Side-chain changes in a nanobody directed at an Actinomyces oxidoreductase

A tryptophan on a helix is the most distinctive residue of this site on the coenzyme F420-dependent NADP oxidoreductase from Actinomyces. The binder is a 113-residue nanobody. All structures and binding outcomes described here come from computational prediction, not experiment.

Target sequence, possibly one domain of the enzyme: MSGVERAANTPVRRAAVIGSGAWGTTFASLLAQAGTPTTIWARRREVADEINAGTNERYVPGHRLPSGLEATTDLTGAVKGAGVVVVAVPSQEAEGGPGTRPKHAG

Starting nanobody: QVQLQESGGGLVQPGGSLRLSCAASGTTFGLLLMGWYRQAPGKERELVASILGASNTRYAESVEGRFTISRDNVKNTLYLQMNSLKPEDTAMYYCRDFNYDSWGQGTQVTVSS

Numbering is sequential along each chain and follows no antibody scheme. The target offers a helical face, including W23, T26, F27, S29, L30 and Q33, and a loop running from Y59 to P66. Each design is made from the best one so far, called the working design, and compared with it. All mutations are in the nanobody.

Predicted affinity after L33I+R58Q+D101L stands far below that of the starting design. Originally, CDR1 residue L33 packs against target T26, V60 and H63, CDR2 residue R58 lies on H63, and CDR3 residue D101 has no steady contact. The variant cannot be placed confidently, so its contacts offer no explanation.

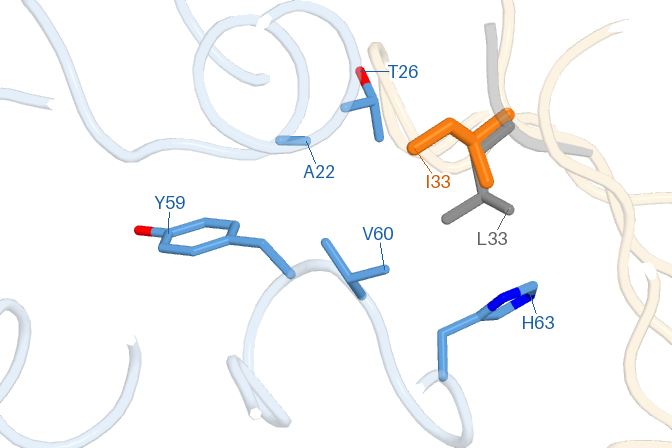
L33I overlaid on the earlier pose near target T26, V60 and H63, with the old side chain gray, the new one orange and target residues blue. Dashes in these pictures mark polar contacts in a single prediction; the text follows the consensus of the predictions, so the two can differ.

Engineered alone into the working design, L33I is predicted to loosen binding. Again no reliable pose emerges. Isoleucine is as hydrophobic as leucine but branches closer to the backbone, which suggests that shape matters between the target's helix and loop.

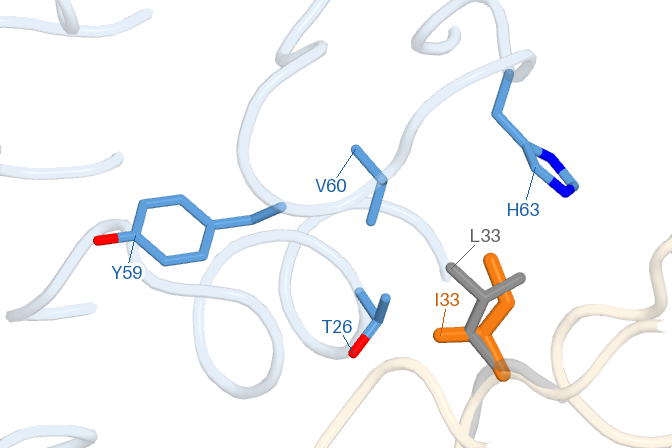
L33I beside target T26, Y59, V60 and H63.

For L32I+S50T+N99Q, computed affinity is diminished. In the working design, L32 covers target W23, T26, F27 and L30, S50 hydrogen-bonds to H63, and N99 rests on W23 while bonding to T26. Although each substitution is conservative, together they leave the pose uncertain, and none can be singled out.

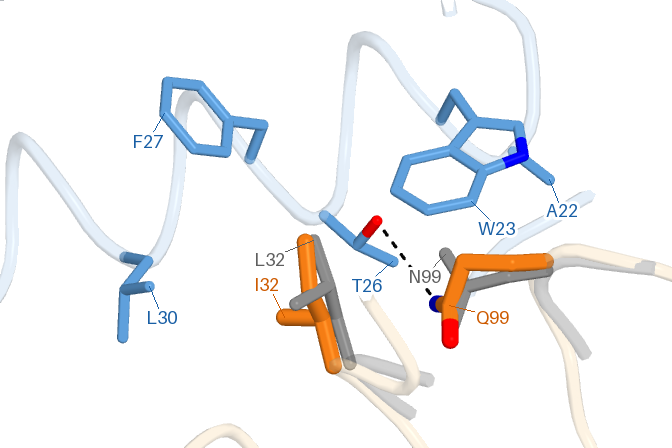
L32I+N99Q near target W23, T26, F27 and L30.

Modelled affinity after N56D+F98Y+D101T is about level with that of the working design. D56 keeps the asparagine's hydrogen bond to target Q33, Y98 packs on P61 as phenylalanine did, and position 101 still has no steady partner. The preserved contacts fit the outcome, and the mutations are not carried forward.

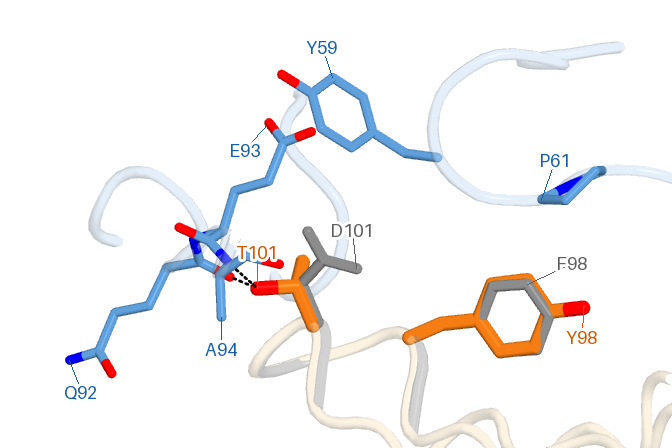
F98Y+D101T with target Y59 and P61, the old binder overlaid on the new pose.

Introducing L33N+N56P greatly weakens predicted binding, and no dependable pose is found. Asparagine puts a polar amide where leucine met target T26, V60 and H63. Proline cannot make the side-chain hydrogen bond to Q33 and also constrains the CDR2 backbone. Either could contribute.

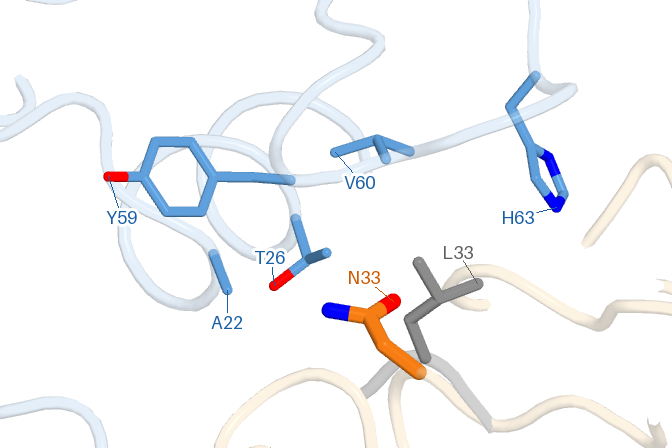
L33N overlaid on the earlier pose near target T26, V60 and H63.

With G53L+F98E, predicted affinity is improved. G53 only grazed target L30, whereas leucine packs along the helix against S29, L30 and Q33. E98 gives up the phenylalanine's contact with P61 and just brushes A22. The pose shifts, bringing nanobody L52 onto V60 and H63 and letting the N56 backbone bond to H63. Filling the space beside the helix is a plausible cause, although neither mutation is tested alone. This becomes the working design.

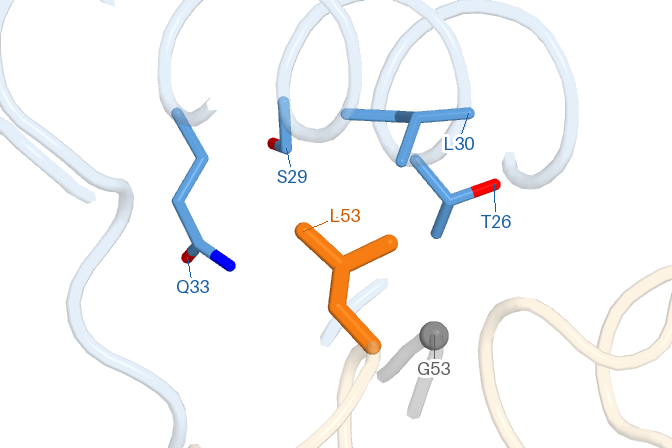
G53L with target T26, S29, L30 and Q33.

Computed affinity after L52S+N99E falls far below that of the new working design. L52 had packed on target T26, V60 and H63, and N99 had engaged W23 and T26. Serine removes most of a nonpolar side chain, and glutamate would bring a charge beside the tryptophan ring. Both are plausible costs, but the pose is too uncertain to confirm either.

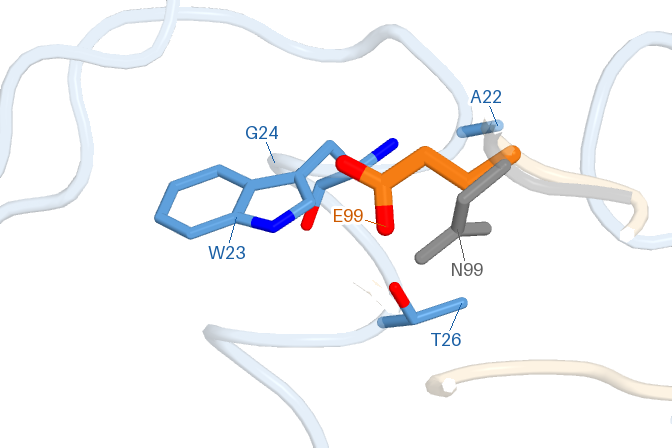
N99E overlaid on the earlier pose near target A22, W23 and T26.

Placed in the working design, L32Q+S50R sharply loosens modelled binding. Glutamine makes polar a position that packed on target T26 and F27, while arginine may be too large for the spot where serine bonded to H63. With no credible pose, these remain inferences.

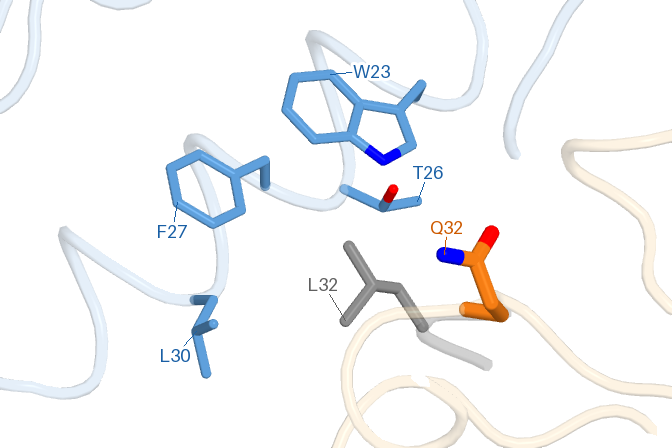
L32Q overlaid on the earlier pose near target W23, T26, F27 and L30.

For R58Y+N99M+Y100V, expected affinity is improved. R58, which had bonded to the backbone of target P61 and touched G62, gives way to a ring lying on G62 and H63. M99 trades the asparagine's hydrogen bond to T26 for packing on both W23 and T26, and position 100 still only skims W23. As the pose shifts, nanobody F29 reaches W23, while L32 leaves F27 and L52 leaves V60. Nonpolar packing appears to repay the lost hydrogen bonds, though the credit cannot be divided. All three mutations are carried forward.

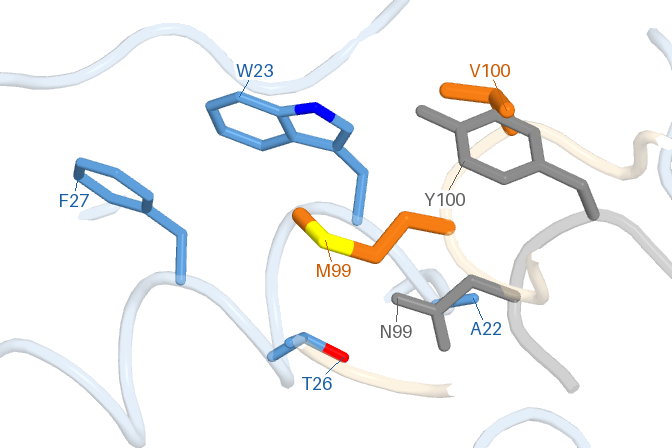
N99M+Y100V with target A22, W23, T26 and F27.

Predicted affinity after L52F stands above that of the working design. Leucine in this CDR2 position packed on target T26 and H63. Phenylalanine keeps both and adds S29, V60 and L65, spanning helix and loop. Nanobody L33 loses contact with T26 and N56 loses its hydrogen bonds to H63, so the ring's broader coverage seems to outweigh those losses. L52F joins the working design.

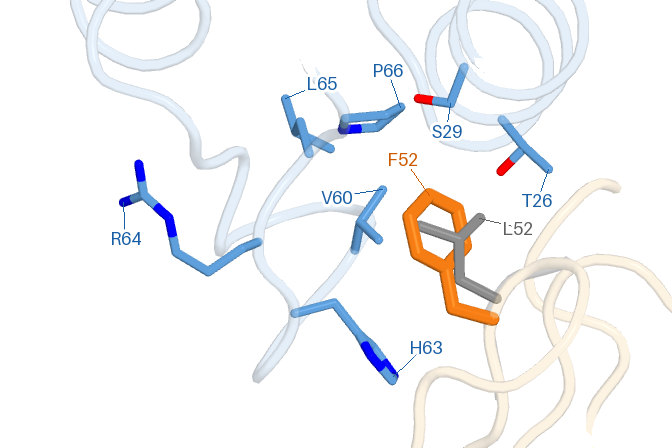
L52F among target T26, S29, V60, H63 and L65.

Engineered into this background, F29S+M99N loosens predicted binding. F29, in CDR1, had packed on target W23 and F27, and serine holds no steady contact. M99 had covered W23, T26 and F27 and made a backbone-to-backbone hydrogen bond with W23. N99 bonds to T26 and the W23 backbone and still touches both residues, but misses F27. The polar bonds apparently do not replace the lost cover over the two aromatic rings.

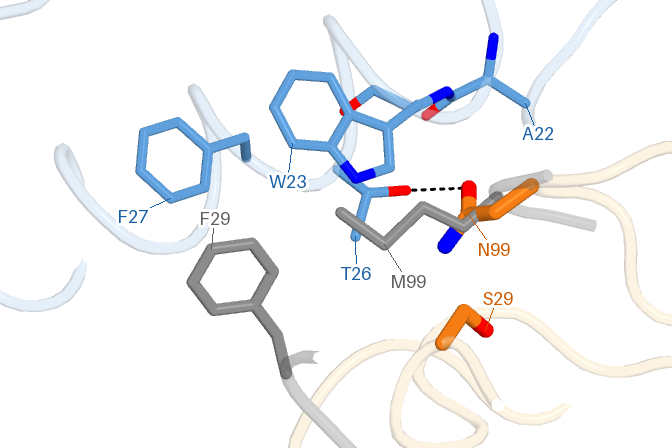
F29S+M99N with target W23, T26 and F27.

With L33N+Y58K+V100F, computed affinity is greatly diminished. N33 exchanges the leucine's packing on target V60 for contact with T26 and hydrogen bonds to T26 and the Y59 backbone. K58 hardly reaches G62 and H63, where tyrosine had packed. F100 packs on W23, which valine only skimmed, yet this added contact does not rescue the combination.

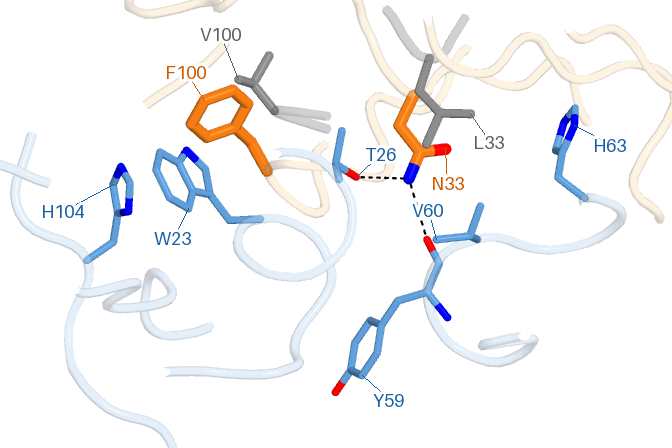
L33N+V100F with target W23, T26, Y59 and V60.

Modelled affinity after L33N+S55Q+Y58K stands below that of the working design. N33 makes the same exchange, and position 55 has no steady contact before or after. K58 retains target G62 but not H63, and nanobody framework residue L47 loses P61. Thinner packing along the target loop may account for the decline.

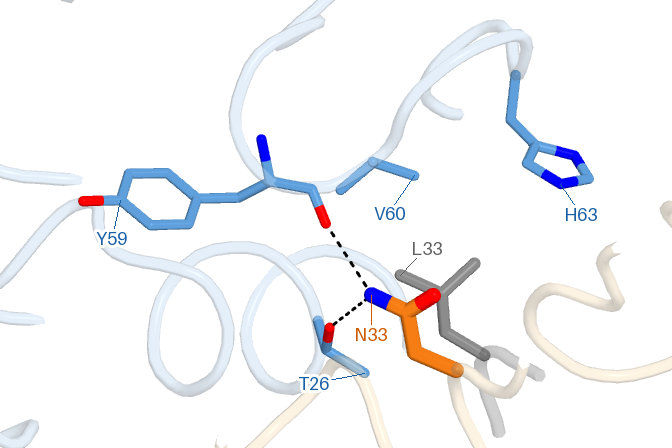
L33N beside target T26, Y59, V60 and H63.

Introducing L53G+N56S+M99I greatly loosens predicted binding. Glycine surrenders the leucine's packing on target S29, L30 and Q33. I99 still touches W23 and T26 but loses F27 and the backbone bond to W23, and nanobody F29 also leaves F27. S56 gains a hydrogen bond to H63, which asparagine only brushed, but this seems small compensation for losses at both ends of the helical face.

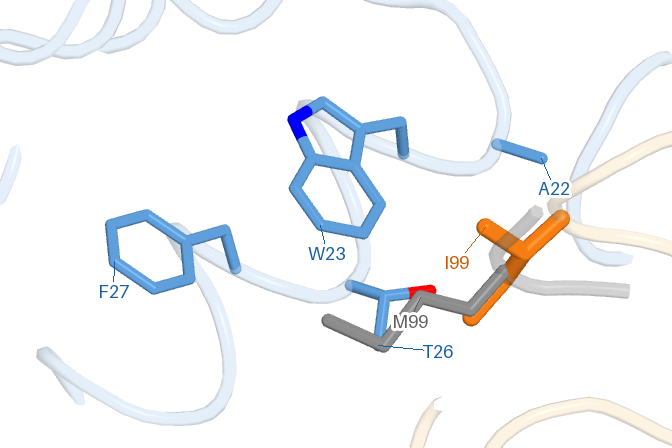
M99I with target A22, W23, T26 and F27.

For L33N+Y58K+E98I, expected affinity is roughly retained. N33 again bonds to target T26 and Y59 in place of packing on V60, and K58 keeps only G62. I98 packs on P61, whereas glutamate merely grazed A22 and Y59. This nonpolar contact may offset the other changes, but E98I is not tested alone. The working design is unchanged.

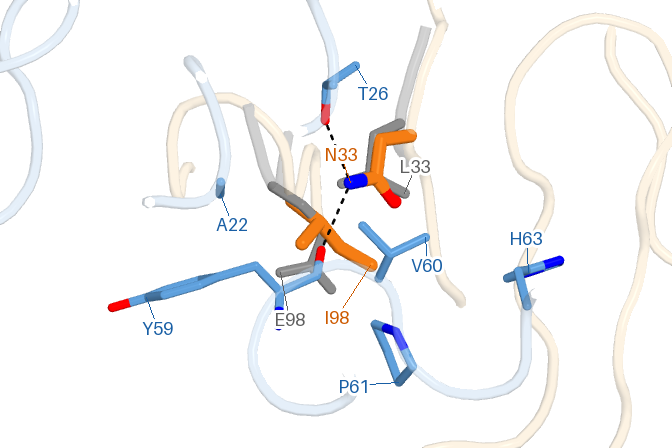
L33N+E98I with target T26, Y59, V60 and P61.

Predicted affinity after L33N alone stands below that of the working design. The hydrogen bonds to target T26 and the Y59 backbone appear again, and nanobody S50 gains one to the P61 backbone, but packing on V60 is lost. Burying an amide requires stripping away its water, a cost that these bonds may fail to repay.

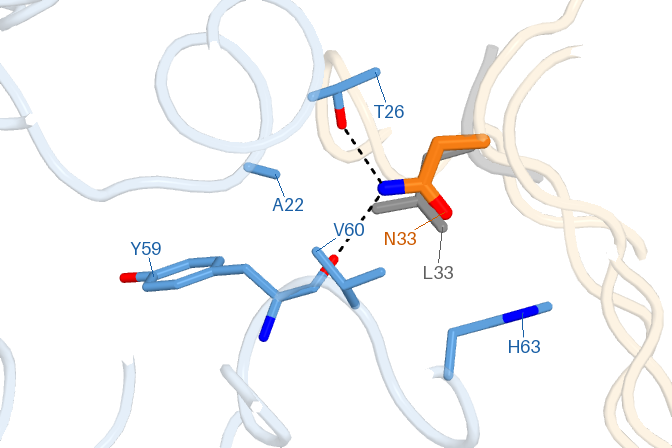
L33N alone beside target T26, Y59, V60 and H63.

The best design overall carries L52F+G53L+R58Y+F98E+N99M+Y100V. It is predicted to bind far better than the starting nanobody, with a confidently modelled interface.

Final nanobody: QVQLQESGGGLVQPGGSLRLSCAASGTTFGLLLMGWYRQAPGKERELVASIFLASNTYYAESVEGRFTISRDNVKNTLYLQMNSLKPEDTAMYYCRDEMVDSWGQGTQVTVSS

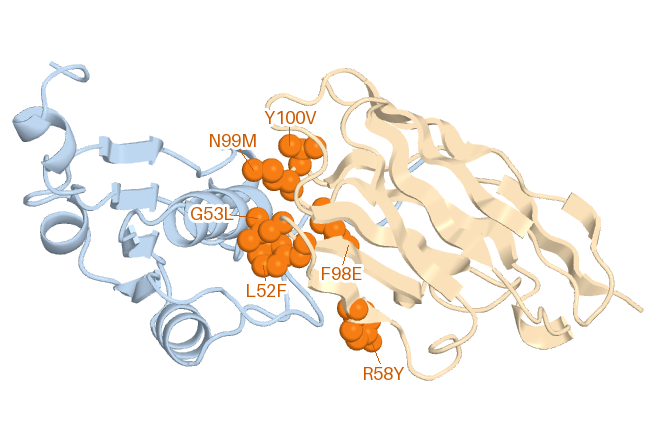
The final complex, with the target pale blue, the nanobody pale orange and side chains that differ from the start as orange spheres.

For this target, the predictions favor broad nonpolar packing across helix and loop. The clearest preference is for phenylalanine over leucine at nanobody position 52, where the ring joins target T26 and S29 to V60, H63 and L65. Leucine at 33 covers V60 and outperforms both isoleucine and asparagine. Evidence from combined mutations also supports an aromatic F29 and a flexible, nonpolar M99 over W23 and F27, leucines at 32 and 53 along the helix, and a tyrosine ring at 58 on G62 and H63. A small polar S50 supplies a hydrogen bond to H63, and framework L47 rests on P61.

The predictions give no clear support to E98 or V100 individually, and a nonpolar residue at 98 that reaches P61 remains a reasonable option. They argue against shrinking the packing residues, crowding position 50, or trading hydrophobic contact for polar side chains, even when those side chains add hydrogen bonds.